Side-chain changes in a nanobody modelled against bacterial Ribonuclease N

The nanobody covered a surface of Ribonuclease N made mostly of loops, with short stretches of strand, where exposed backbone lay among charged and nonpolar side chains. All structures and binding effects described here were predicted by computation, and none was measured.

Target sequence: MGASLSLGLVPDSAQARRSTPQDTELSSPSGLAVAPLSSLPRQAQDVYGRIHQGGPFRYDKDGTVFFNRERALPRQPRGFYREYTVPTPGSRDRGARRIVCGGHELRQPETCFYTEDHYQSFLTIDPRR

Starting nanobody: QVQLVESGGALVQPGGSLRLSCAASGFTGRILQSRWYRQAPGKEREWVAGIILVTGDESYEDSVEGRFTISRDDARNTVYLQMNSLKPEDTAVYYCTKVSSSGSRFRQKTYWGQGTQVTVSS

Predicted starting complex, target first:
């Protein structure tokens, strides 16, 4: 009998998912990749905290409406998303790092996303980790 | 090596149609989104259309909605842009982009193709 088990028997069934790297999260229902808050740059973690405190923020554009014109984030009514600058150490300008949060209360966003390429792509922030 | 190769650009008459292709190879992470951009001479690059691959959600810039359709063939790892009712103002270099979750440490990256020229002659 043992020989049949040696064929790695449940051969085709369970094997399907073995190659998924642990640090590459499965996409959320929105189709975006997910990253733990603790995995983001320190500056992003700081800004995330400030969003929940209502500020202070460093840049005039912080807290303004993000329009999601390229639909990189899930579609939502106008005004649902707000953008915040994440400082890039050593940068002479605002850099390309941002947090965008959506919700109905600015200090209690329902979901937040992180970009480091000026809104071209977003990670969903998982605050529980 | 990650590569995105656009093809299908051509010279066409107003009212004509073209189908652009964006073939992807060498990706190690999951491809999450694909988008088309275009850039006309002397103008800034503009977003044209996009698809979120997991959900299938498509979106279009206002001036092309109803004329352009984004689609995919997962077996060939290729995304298409069907362009109908072409106008002279559609003349541009068209670029494909893809967003991939990186194979490392909760990262992602946007990749760009080299572009394909579409010319709609008057």
């Amino acid at each position: 009998m043992g020989a049949s088990l040696s064929l790695g028997l449940v051969p085709d069934s369970a094997q399907a998912r073995r190659s998924t790297p642990q640090d590459t999260e499965l996409s959320s229902p929105s189709g975006l990749a997910v990253a733990p808050l603790s995995s983001l740059p320190r500056q992003a973690q700081d800004v995330y905290g400030r969003i929940h405190q209502g500020g202070p923020f460093r840049y005039d554009k912080d807290g303004t409406v993000f329009f999601n014109r390229e639909r990189a984030l899930p579609r939502q009514p106008r005004g649902f998303y707000r953008e915040y600058t994440v400082p890039t150490p050593g940068s002479r300008d605002r850099g390309a790092r941002r947090i965008v949060c959506g919700g109905h209360e600015l200090r209690q966003p329902e979901t937040c996303f992180y970009t480091e390429d000026h809104y071209q792509s977003f990670l969903t922030i998982d605050p529980r980790r | 090596q990650v590569q995105l190769v656009e093809s299908g650009g051509a010279l066409v008459q107003p009212g004509g149609s073209l189908r652009l292709s964006c073939a992807a190879s060498g990706f190690t992470g999951r491809i999450l989104q694909s988008r088309w951009y275009r850039q006309a001479p002397g103008k800034e690059r503009e977003w044209v259309a996009g698809i979120i691959l997991v959900t299938g959600d498509e979106s279009y810039e206002d001036s092309v909605e109803g004329r352009f359709t984004i689609s995919r063939d997962d077996a060939r790892n290729t995304v298409y842009l069907q362009m109908n009712s072409l106008k002279p103002e559609d003349t541009a270099v068209y670029y494909c982009t893809k967003v991939s979750s990186s194979g490392s440490r909760f990262r992602q990256k946007t990749y760009w193709g080299q572009g394909t020229q579409v010319t709609v002659s008057s």

Residues were numbered sequentially along each chain, not by an antibody scheme. All three of the binder's recognition loops (CDR1 to CDR3) met the target, as did part of its framework. Each variant was compared with the parent sequence, the best design up to that point.

The first variant made the change Gln108→Asn in CDR3, where the glutamine lay against target Ser121 and Leu123 and hydrogen-bonded to the backbone of Phe122. It was predicted to boost binding and became the parent sequence. Asparagine kept the backbone bond and the Leu123 contact, suggesting that a shorter amide made the same link with less flexibility to lose.

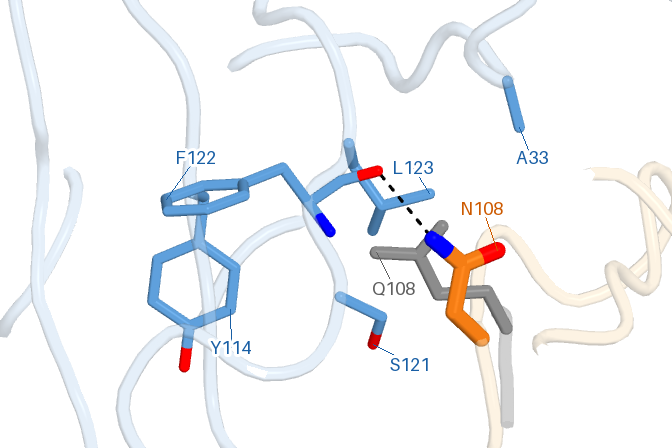
Gln108→Asn near target Ser121, Phe122 and Leu123, with the old side chain gray, the new one orange and target residues blue. Here and below, any dashes link polar atoms that lie close in one sampled model; the text counts only contacts that most of the models share.

In CDR1, Arg30→Phe replaced a residue that had no stable contact with the target. Predicted binding was essentially unchanged, and arginine stayed. Although the binder shifted its position, phenylalanine found no lasting partner either.

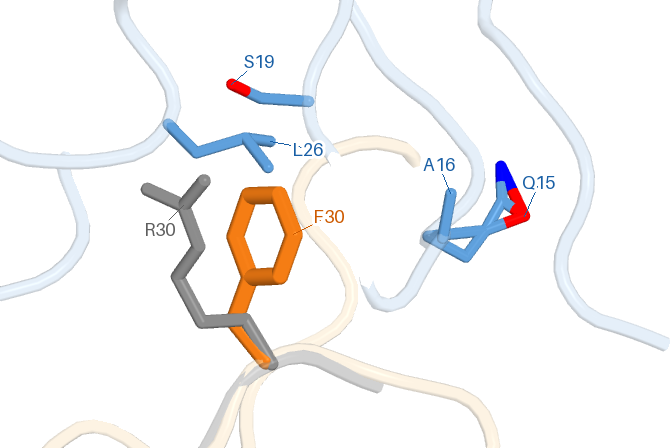
Arg30→Phe near target Gln15, Ala16, Ser19 and Leu26, with the old binder laid onto the new pose.

Arg35→Glu reversed the charge of a CDR1 residue that hydrogen-bonded to the backbone of target Gln120. The change was predicted to diminish binding sharply and was discarded. No reliable arrangement of the complex emerged. Glutamate cannot donate a hydrogen bond as arginine does, and nearby target Glu70 may have repelled it.

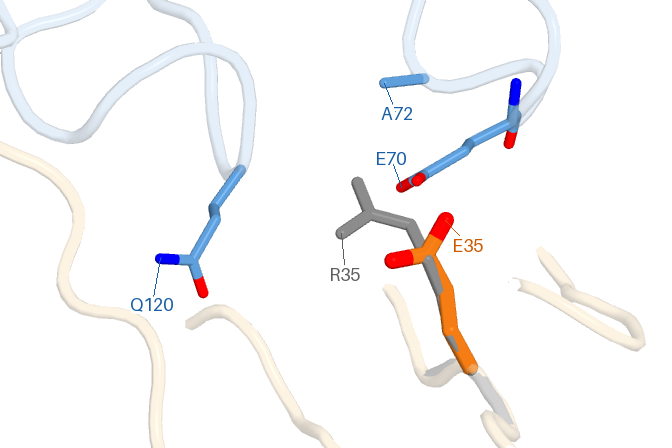
Arg35→Glu laid onto the earlier pose, near target Glu70, Ala72 and Gln120.

The CDR2 change Ser59→Trp altered a residue resting against target Arg71. This variant was predicted to diminish binding greatly, so serine remained. The binder could not be placed with confidence, perhaps because the indole ring needed more room than the site offered.

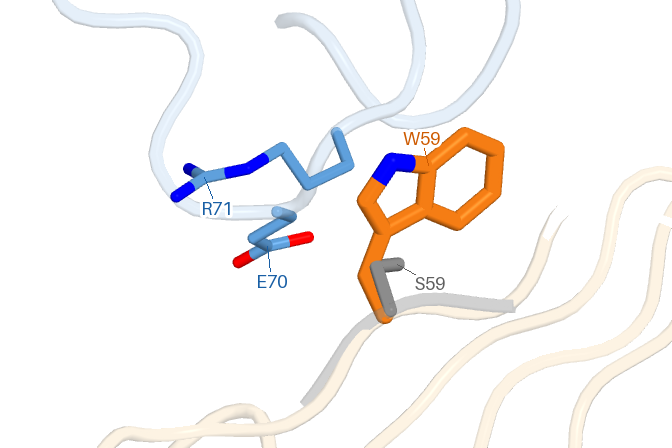
Ser59→Trp laid onto the earlier pose, beside target Glu70 and Arg71.

Also in CDR2, Thr55→Ile replaced a side chain that only grazed target Pro29, Ser30 and Gly31. Predicted to boost binding, it was carried forward. Isoleucine settled against target Ser30 and Pro74, while binder Ile52 gained contact with Pro74, and binder Leu32 and Gln33 with the target's Leu32. The larger nonpolar group probably filled a gap between the target loops.

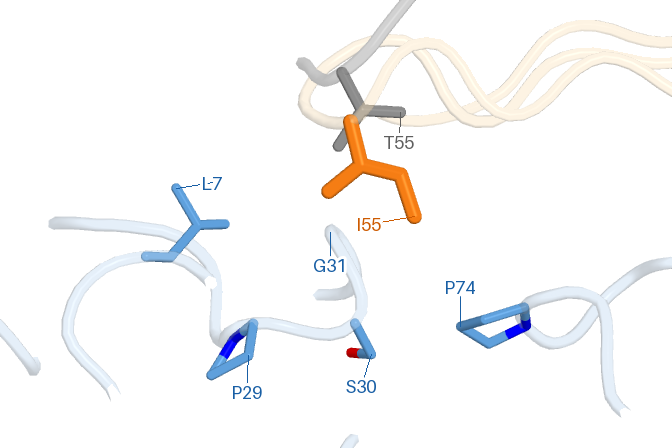
Thr55→Ile among target Pro29, Ser30, Gly31 and Pro74.

Arg107→Lys exchanged a CDR3 residue that formed a salt bridge with target Glu116. The prediction showed little difference in binding, and the parent sequence was retained. Lysine formed the same bridge, so either positive group appeared to serve.

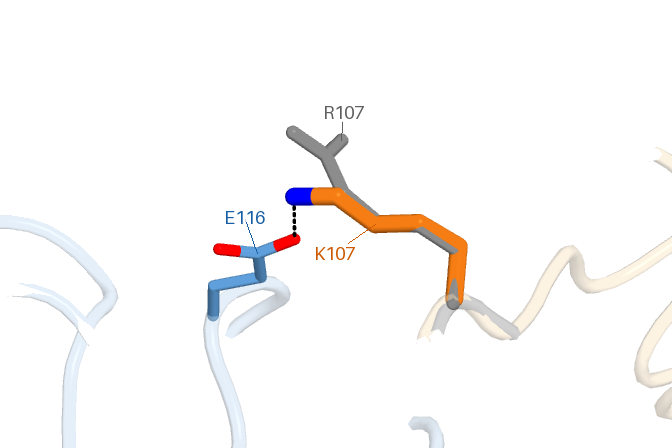
Arg107→Lys beside target Glu116.

Ile55→Gly removed the CDR2 side chain lying against target Ser30 and Pro74. It was predicted to diminish binding and was not kept. Glycine made no persistent contact, and binder Ile52 parted from Pro74. Hydrogen bonds that the parent sequence made from Asp57 to the target's Arg75 backbone and from Asn108 to target Ser121 also disappeared, suggesting that isoleucine steadied the wider interface.

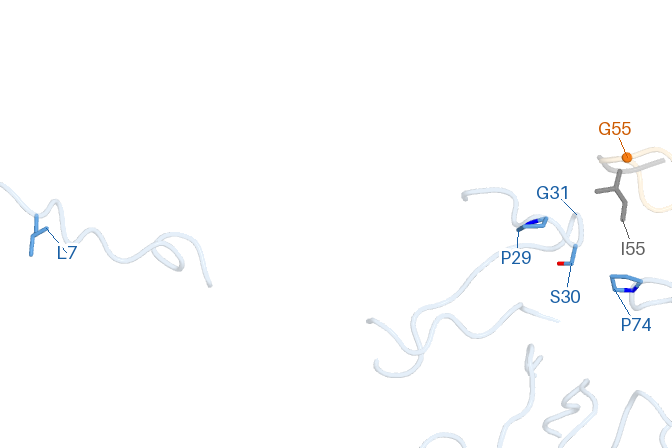
Ile55→Gly near target Ser30, Gly31 and Pro74.

At the same position, Ile55→Trp put an aromatic side chain in place of the one touching target Ser30 and Pro74. Tryptophan was predicted to diminish binding severely, and isoleucine stayed. The new residue lay against target Pro29 and Ser30 and bonded to the Pro29 backbone, but missed Pro74. The same Ile52, Asp57 and Asn108 contacts were lost as with glycine, so the site seemed to suit a medium-sized nonpolar group.

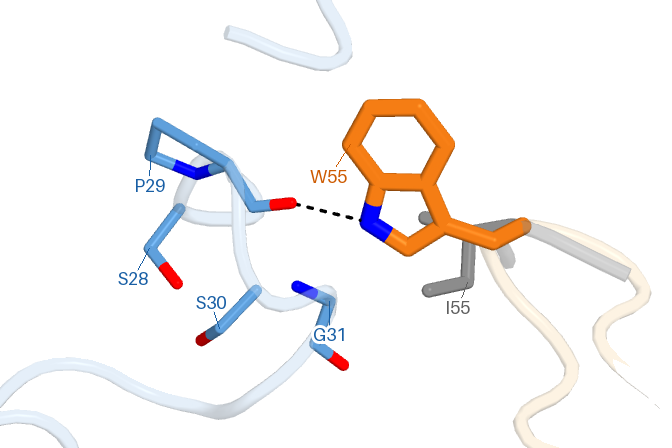
Ile55→Trp near target Pro29 and Ser30, with the old binder laid onto the new pose.

In CDR1, Leu32→Ile moved the branch point of a side chain touching the target's Leu32 and Ala33. Modelled binding held about level, and the change was not adopted. Isoleucine kept only the contact with target Leu32, which implied that the Ala33 contact contributed little.

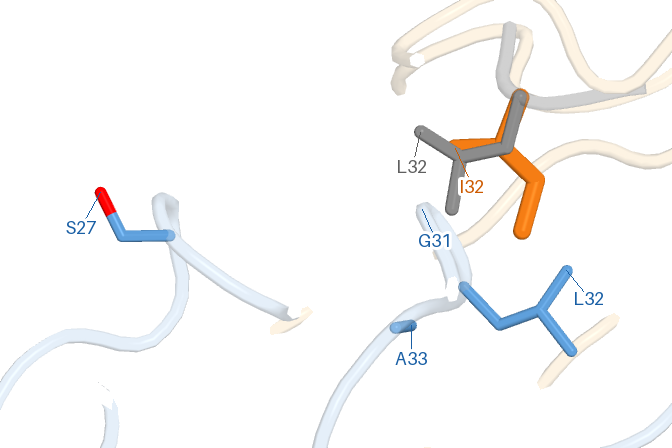
Binder Leu32→Ile opposite target Gly31, Leu32 and Ala33.

Asp57→Glu lengthened a CDR2 residue that hydrogen-bonded to the backbone of target Arg75. This change was predicted to boost binding and entered the parent sequence. Glutamate preserved the bond and also lay along target Pro74 and Arg75, while binder Ser59 gained a hydrogen bond to Arg75. The extra methylene probably allowed a closer fit to this loop without sacrificing charge.

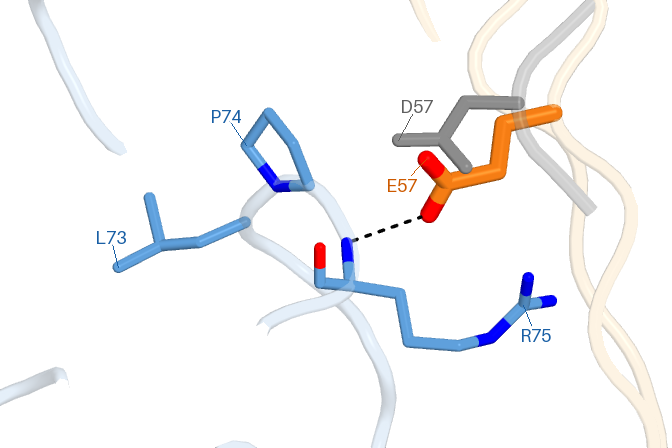
Asp57→Glu beside target Leu73, Pro74 and Arg75.

Gln33→Val replaced a CDR1 residue that touched target Leu32 and hydrogen-bonded to the backbone of Ala72. Valine was predicted to diminish binding by a wide margin and was rejected. The model gave no dependable placement for the binder. A likely cause was that the short, nonpolar side chain could not supply the backbone bond.

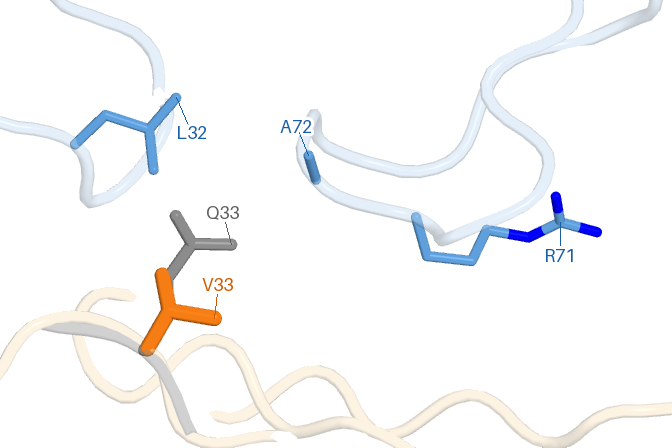
Gln33→Val laid onto the earlier pose, near target Leu32, Arg71 and Ala72.

Glu57→Gln neutralized the CDR2 residue that lay along target Pro74 and Arg75 and bonded to the latter's backbone. It was predicted to diminish binding steeply, so glutamate remained. The hydrogen bond survived, but the packing was lost, the binder shifted, and its Leu32 left target Leu32. Attraction between an acid and Arg75 may have mattered, although the modelled contacts included no salt bridge there.

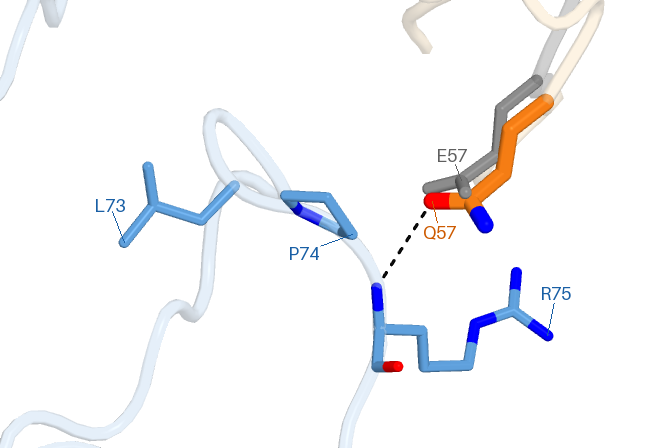
Glu57→Gln beside target Leu73, Pro74 and Arg75.

In CDR3, Phe106→Tyr added a hydroxyl to the ring covering target Ala35, Pro36 and Ser39. No appreciable effect on binding was predicted, and phenylalanine was kept. Tyrosine covered the same residues, suggesting that the ring itself did the work.

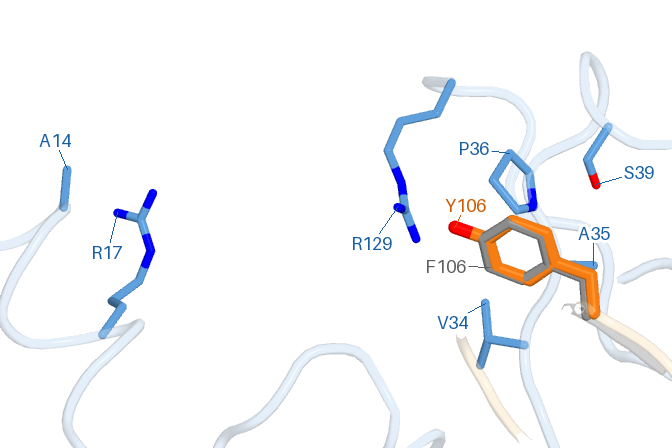
Phe106→Tyr near target Ala35, Pro36 and Ser39.

Leu32→Val shortened the CDR1 side chain touching the target's Leu32 and Ala33. Predicted binding stayed much the same, leaving the parent sequence in place. Valine only brushed target Gly31. Binder Gln33 lost contact with target Leu32 but gained a bond to the Arg71 backbone, which may have compensated.

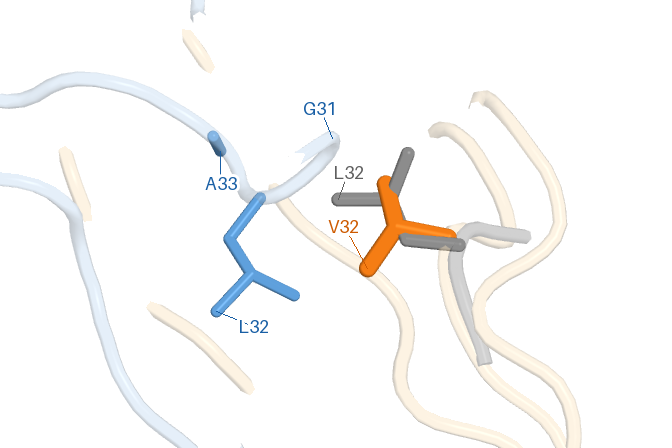
Binder Leu32→Val opposite target Gly31, Leu32 and Ala33.

Gly103→Pro constrained a CDR3 position in marginal contact with target Thr24. The variant was predicted neither to boost nor to diminish binding noticeably and was set aside. Proline merely skimmed target Leu26. Hydrogen bonds to target Arg75 from binder Ser59 and the Glu58 backbone were lost, and the contacts did not explain why this cost so little.

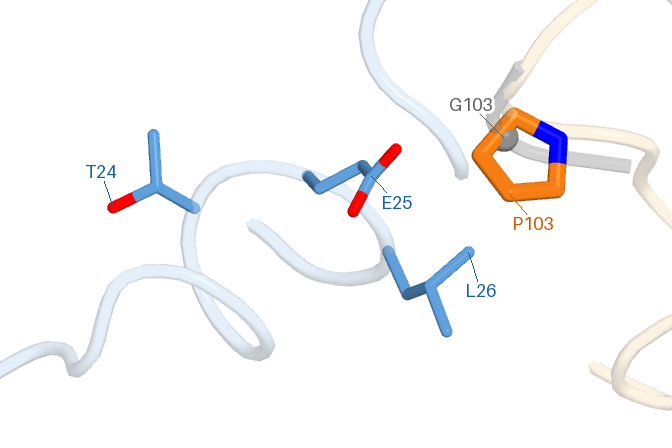
Gly103→Pro near target Thr24, Glu25 and Leu26.

The best design carried Thr55→Ile + Asp57→Glu + Gln108→Asn. Together these changes were predicted to boost binding greatly over the starting nanobody, and the interface was modelled with confidence.

Final nanobody: QVQLVESGGALVQPGGSLRLSCAASGFTGRILQSRWYRQAPGKEREWVAGIILVIGEESYEDSVEGRFTISRDDARNTVYLQMNSLKPEDTAVYYCTKVSSSGSRFRNKTYWGQGTQVTVSS

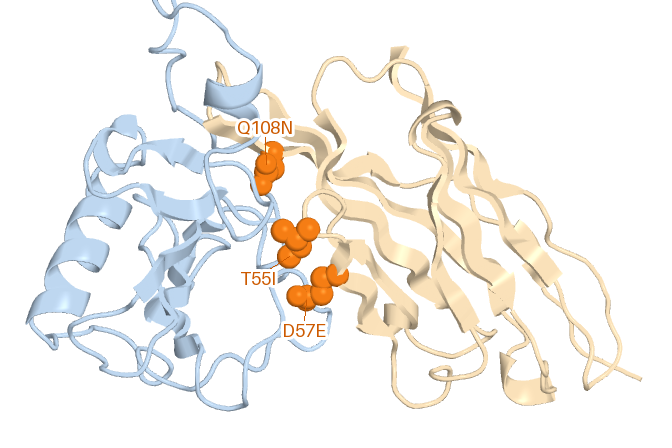
The final complex, with the target pale blue, the binder pale orange and the changed side chains as orange spheres.

Overall, the predictions favored a binder whose polar side chains reached the target's exposed backbone: Gln33 to Ala72, Arg35 to Gln120, an acidic Glu57 to Arg75, and a short amide, Asn108, to Phe122. Nonpolar contacts completed the interface, with binder Ile52 and Ile55 at target Pro74 and an aromatic ring at binder position 106 over Ala35 and Pro36. Framework Tyr37 and Trp47 met target Glu70 but were not varied. Binder positions 30, 32, 103, 106 and 107 tolerated the changes tried, without predicted gain. The predictions argued against valine at binder position 33, charge reversal at 35, glycine or tryptophan at 55, loss of charge at 57, and a bulky ring at 59.